# Minibinder recognition of a recombinase catalytic domain

The target is the resolvase/invertase-type recombinase catalytic domain of an Erysipelotrichaceae protein: MDSKLNIWIHCRVTNESERILLEYQKNKVLEFLDDMNVRIIGVSQEVNAGRDPHTRALDTIKIHAQRGDLDVVIVTDKTRLLVSEERFQEFKLICEMYNVQIIDLQEGERFFQDFVLRICS

The starting binder has 67 residues: QEEEEEEEEEEEMMMMMMMVMENASEEQREKLSAAYEKALKLLRDTGDSSMAYIYLFLSIALVQKNQ

Modelled complex:
């Protein structure tokens, strides 16, 4: 009996000239996840300014969260999802309502501190 | 200096894991203790606390999913 975490990897760059960095972001997350008991259910790669919380990719993530298909969204840093702190927190709250955690690889300690406070309250 | 910073990071991780374990069932605590030991080793071996904390979270999330 093997239970795995269902992971979504999200990547974003602002300009077309930076498109090569999308693969770098994806590979950085994949290297971290190597040898872990996870299933990658999706990877999204966007080229936009990171201001629209209703892009096809972000809507798809929310749909999977609502369906219960998804456990974790991983990004190299939170601005890959949204550049506005307010909009990021709104998106994060939506995901958390469906038990989907957002992991920012650069802020693991802060993420974990917030997680602990949430479950121990 | 470097040893002092690592010791402080380990103490912080231990304190947070104690909080997690106090809120966990007896069955869960065995798995969480094993995950903590691996995360501590990862922190000591790499010096990367972000990686260690994310490993801990994924381990906890997996334990919770198996409930």

The site is largely hydrophobic. Binder helix 1 lies against a target helix bearing F112, V116 and I119. Binder helix 3 also meets that helix, and extends over target F32, M36, L5 and I103. The target's acidic E109 and D71 flank this surface.

All structures and effects on binding described here come from prediction, not from laboratory tests. Each variant is compared with the baseline, the best design up to that point.

## 1. Y55F/L56V

Y55F/L56V is predicted to be deleterious. Both helix 3 residues keep their target partners, M36 and F112 respectively. One loses a hydroxyl and the other becomes shorter and β-branched, but the contacts do not reveal which matters.

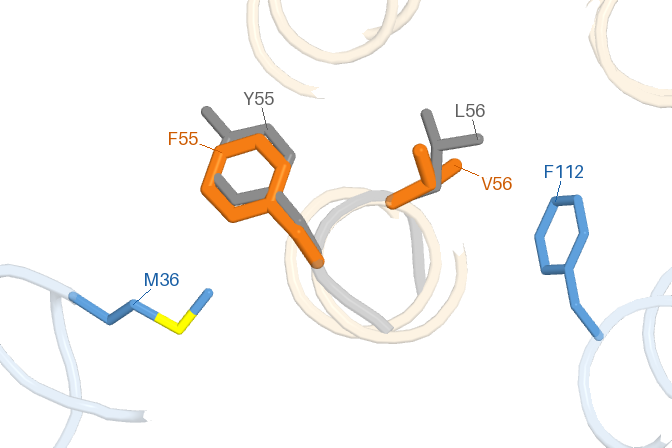
Y55F/L56V beside target M36 and F112, with old side chains gray, new ones orange and target residues blue. Each close-up shows one of several predicted models, with close polar atoms joined by dashes; only those that persist from model to model count as bonds in the text.

## 2. V20E

With V20E, computed binding goes down sharply. The helix 1 valine rests against target V116 and I119, whereas glutamate only grazes I119, and binder M19 also loses target V116. A carboxylate probably suits this nonpolar patch poorly.

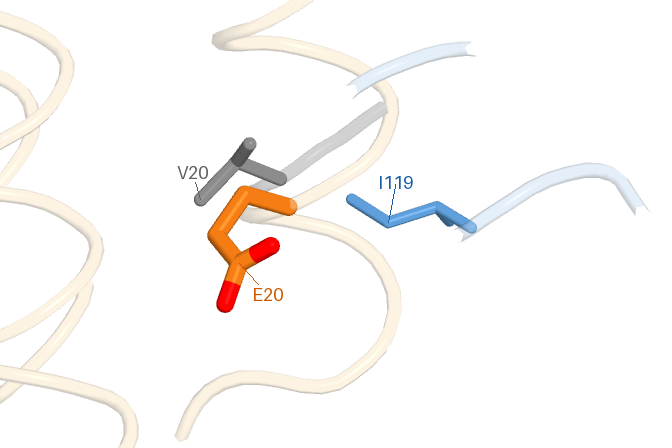
V20E near target I119, with the old binder overlaid on the new pose.

## 3. M51Q

M51Q is strongly disfavored by the calculation. The helix 3 methionine contacts target F32, and with glutamine no reliable pose emerges. The two are similar in length, so the polar amide is the likely problem.

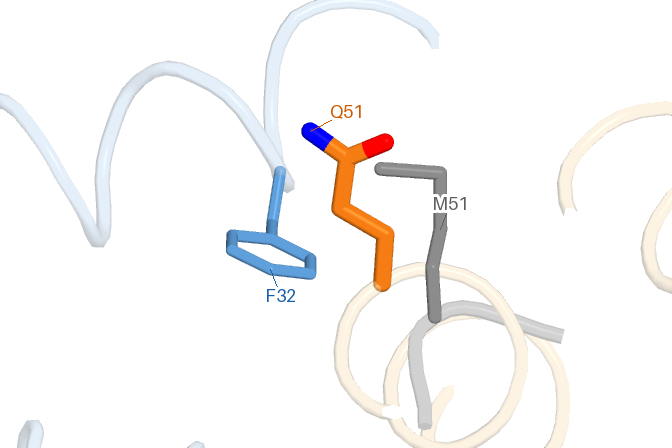
M51Q beside target F32.

## 4. S49Y/Y53H/K65Y

S49Y/Y53H/K65Y badly underperforms in silico, leaving the binder's placement uncertain. In the baseline, S49 brushes target E109, Y53 covers target G108, E109 and F112, and K65 bonds to target D71 and the K4 backbone. Tyrosine cannot reproduce the salt bridge to D71, although any of the edits could be responsible.

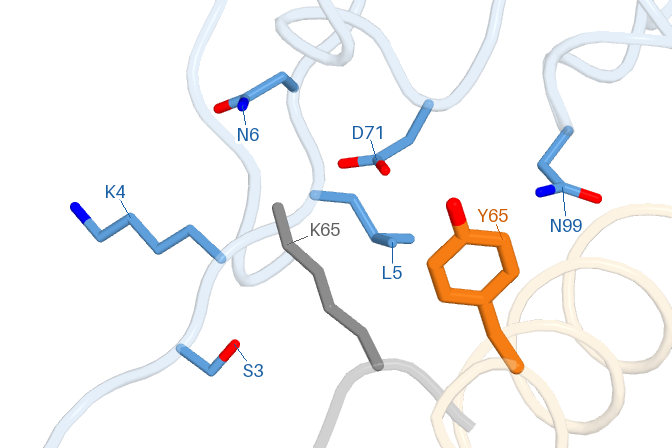
K65Y overlaid on the earlier pose, near target K4 and D71.

## 5. L56I/F57E/N66R

L56I/F57E/N66R is predicted to be neutral. Binder I56 retains target F112, while R66 gives up the hydrogen bond to target S3. Binder E57 keeps target I103, F112 and F115 but loses Q101 and F111, and binder L58 gains target V72. The contacts do not explain why a charge is tolerated in such hydrophobic surroundings. The baseline stays.

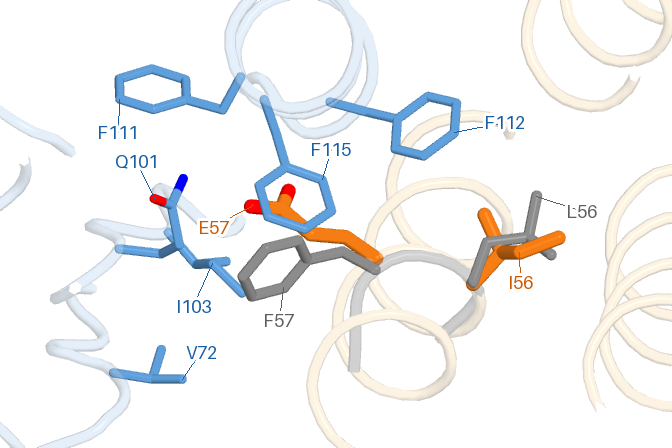
F57E and L56I among target I103, F111, F112 and F115.

## 6. F57M

F57M is expected to hurt considerably. The phenylalanine nestles among target Q101, I103, F111, F112 and F115, and methionine yields no dependable pose. Lost aromatic packing cannot be the whole explanation, since variant 5 also lacks the ring.

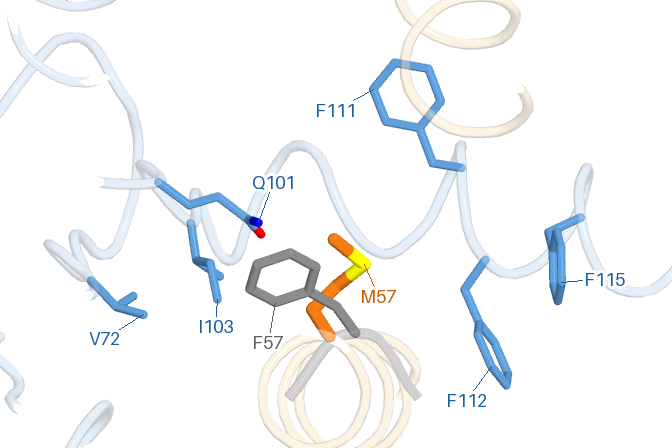
F57M among target Q101, I103, F111, F112 and F115.

## 7. F57W/K65G

Computed binding drops steeply with F57W/K65G, and the model cannot place the binder with confidence. Tryptophan may crowd the aromatic cluster, while glycine removes the salt bridge to target D71 and tends to loosen a helix. These effects cannot be separated.

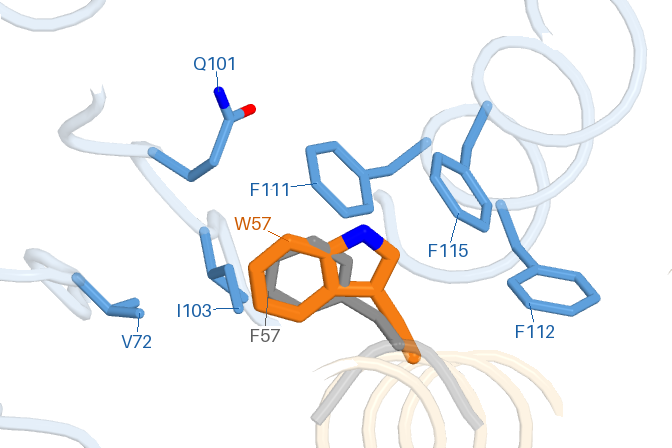
F57W among target I103, F111, F112 and F115.

## 8. L56K/L62F

L56K/L62F is predicted to be highly deleterious, with no trustworthy pose. Binder L56 normally touches target F112, and binder L62 lies against target K4, L5 and N37. A new charge at the first position or a bulky ring at the second could be disruptive.

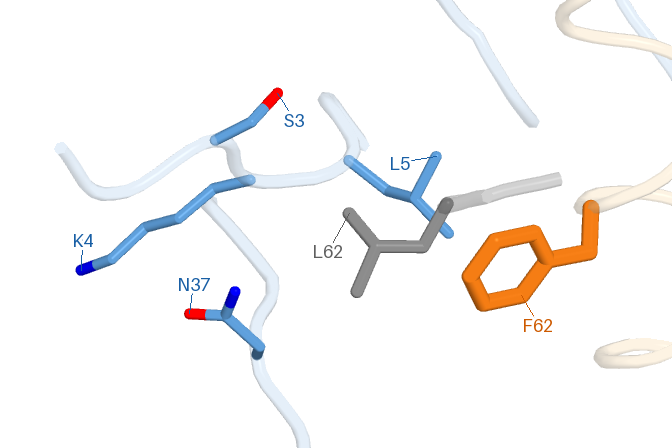
L62F overlaid on the earlier pose, near target K4, L5 and N37.

## 9. M16Y

The calculation strongly disfavors M16Y. In helix 1, methionine lies across target F112 and Q113. With tyrosine the binder shifts, and the ring meets target Q101 instead. Binder S50 also loses its hydrogen bond to the target G108 backbone. The original arrangement may accommodate a flexible chain more easily than a rigid ring.

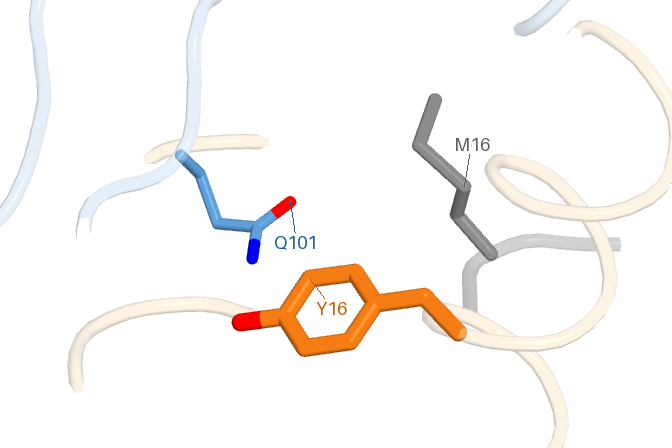
M16Y near target Q101, with the old binder overlaid on the new pose.

## 10. M51L

M51L is predicted to be beneficial and becomes the baseline. Leucine preserves the contact with target F32 and adds L105. Together with the glutamine result, this suggests that position 51 needs a nonpolar side chain, with a compact, branched one fitting better.

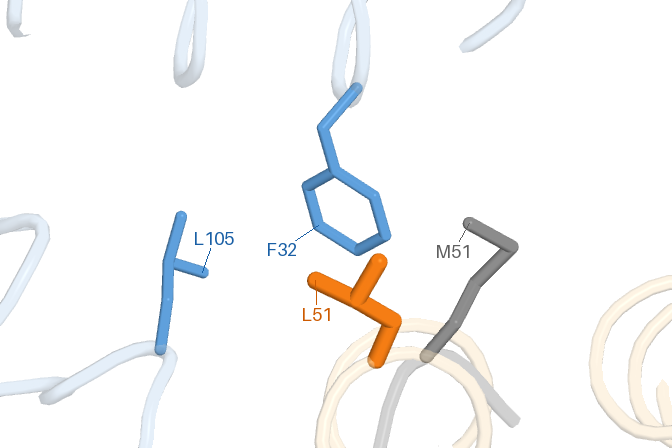
M51L beside target F32 and L105.

## 11. E12K/A61I

E12K/A61I outperforms the baseline in silico. Binder E12 hydrogen-bonds to target Q113 but sits near the like charge of target E109, with which lysine forms a salt bridge. In helix 3, A61 touches only target L5, while isoleucine also reaches V72 and Q101. Charge pairing and fuller packing may both contribute, even as binder V20 loses target I119. Both edits are carried forward.

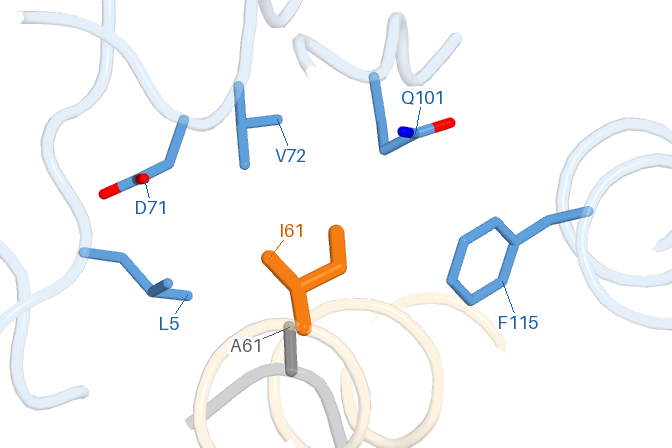
A61I among target L5, V72 and Q101.

## 12. L56A

L56A leaves computed binding essentially unchanged and is not adopted. Alanine still touches target F112, so leucine's extra carbons appear to add little.

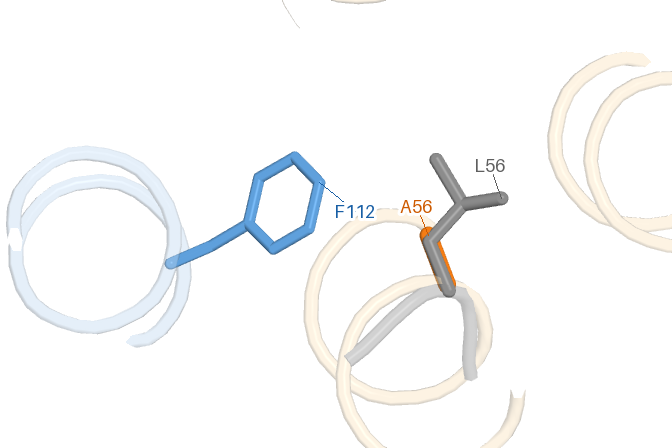
L56A beside target F112.

## 13. K12Q/M19Q/L62M

K12Q/M19Q/L62M is expected to hurt severely. Binder Q12 loses the salt bridge to target E109, and Q19 holds no stable contact where methionine met target V116 and C120. Binder M62 keeps target L5 and exchanges S3 and K4 for N37. The pose shifts, taking binder M16 off target F112 and Q113. A weaker hold by helix 1 is a plausible cause, though no edit is isolated.

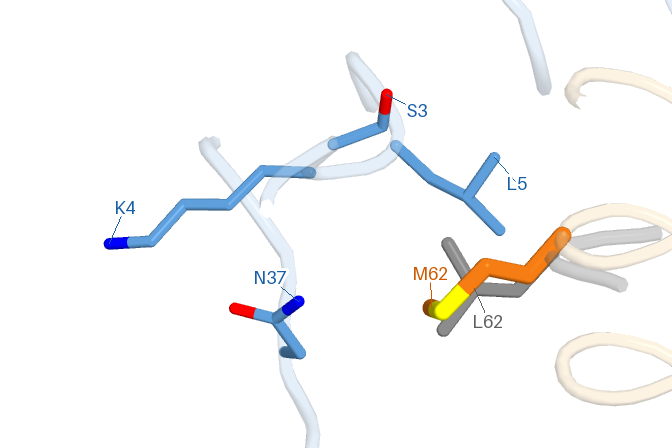
L62M near target S3, K4, L5 and N37.

## 14. Y53F

Computed binding goes up with Y53F, which joins the baseline. Both rings lie against target E109 and F112, so the contacts offer no clear explanation. The hydroxyl may cost desolvation without earning a hydrogen bond.

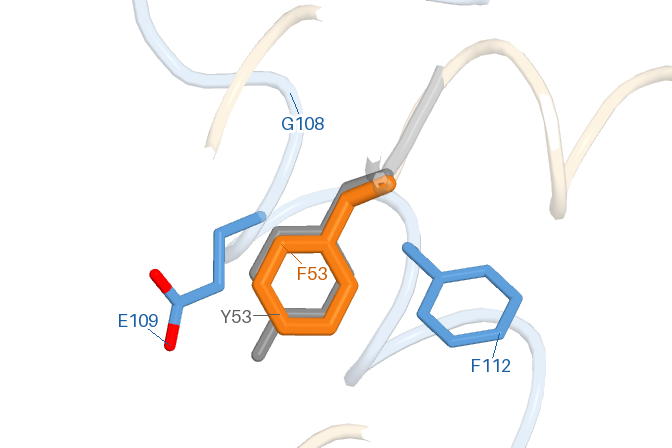
Y53F beside target G108, E109 and F112.

## 15. S50D

The predicted effect of S50D is neutral, and serine stays. In helix 3 it hydrogen-bonds to the backbone of target L105 and G108. Aspartate bonds to the backbone of G108 and E109 and touches E107, but its charge lies near that of E109. Gain and repulsion may cancel.

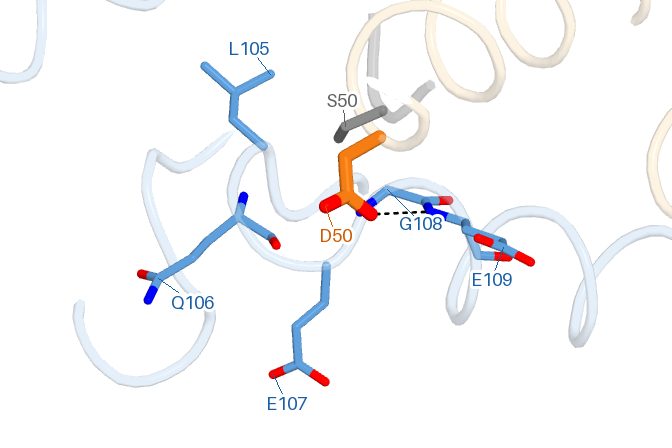
S50D beside target L105 through E109.

## 16. I54T/I60V/L62N

I54T/I60V/L62N is favored by the calculation and becomes the baseline. All three edits trim nonpolar bulk from helix 3. Binder T54 keeps target F32, I103 and L105 but loses G108, V60 retains target F112 and F115, and N62 keeps target L5 but loses K4. Binder M17, L58 and N66 pick up target F112, F32 and D2, respectively. Smaller side chains may let the binder settle closer, but no single edit can be credited.

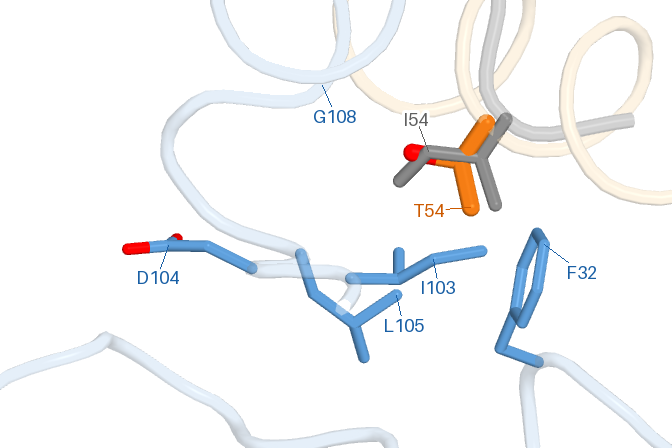
I54T among target F32, I103, L105 and G108.

## 17. N23Q

N23Q performs about the same in silico and is not retained. The helix 1 asparagine scarcely reaches target C120, whereas the longer glutamine touches it and hydrogen-bonds to its backbone. A bond so near the target's chain end may be too exposed to add much.

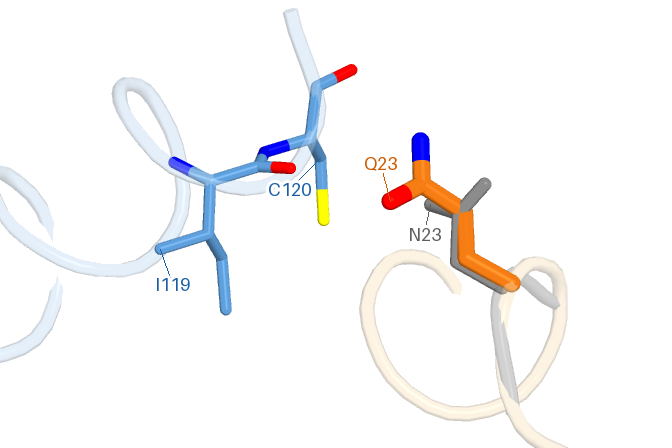
N23Q near target I119 and C120.

## The resulting design

The best design is variant 16, which carries E12K/M51L/Y53F/I54T/I60V/A61I/L62N. It is predicted to bind far better than the start, with a confidently modelled interface.

Its sequence is: QEEEEEEEEEEKMMMMMMMVMENASEEQREKLSAAYEKALKLLRDTGDSSLAFTYLFLSVINVQKNQ

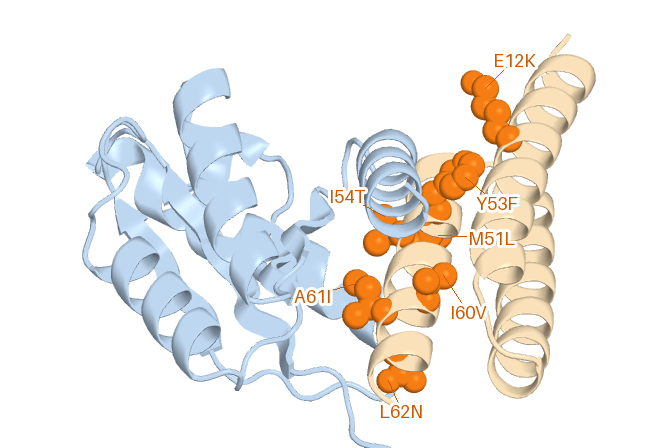
The final complex, with the target pale blue, the binder pale orange and side chains that differ from the start as orange spheres.

## What the target asks of a binder

The predictions favor two helices with closely fitted nonpolar faces. On binder helix 1, M16, M19 and V20 cover the target's F112-to-C120 stretch. On helix 3, they favor leucine at 51 against target F32 and phenylalanine at 53 against target F112. Binder F57 and L58 occupy the center, although glutamate at 57 is tolerated in one combination. Isoleucine at 61 and smaller residues at 54, 60 and 62 are favored within their combined edits, and position 56 can be as small as alanine.

At the margins, the favored design pairs binder K12 and K65 with target E109 and D71, and uses binder S50 to hydrogen-bond to the target backbone. Neither lysine is tested alone, but every variant removing one fares much worse in silico.

The calculations argue against glutamate at 20, glutamine at 51, tyrosine at 16 and methionine at 57. Extra contacts from aspartate at 50 or glutamine at 23 bring no predicted advantage.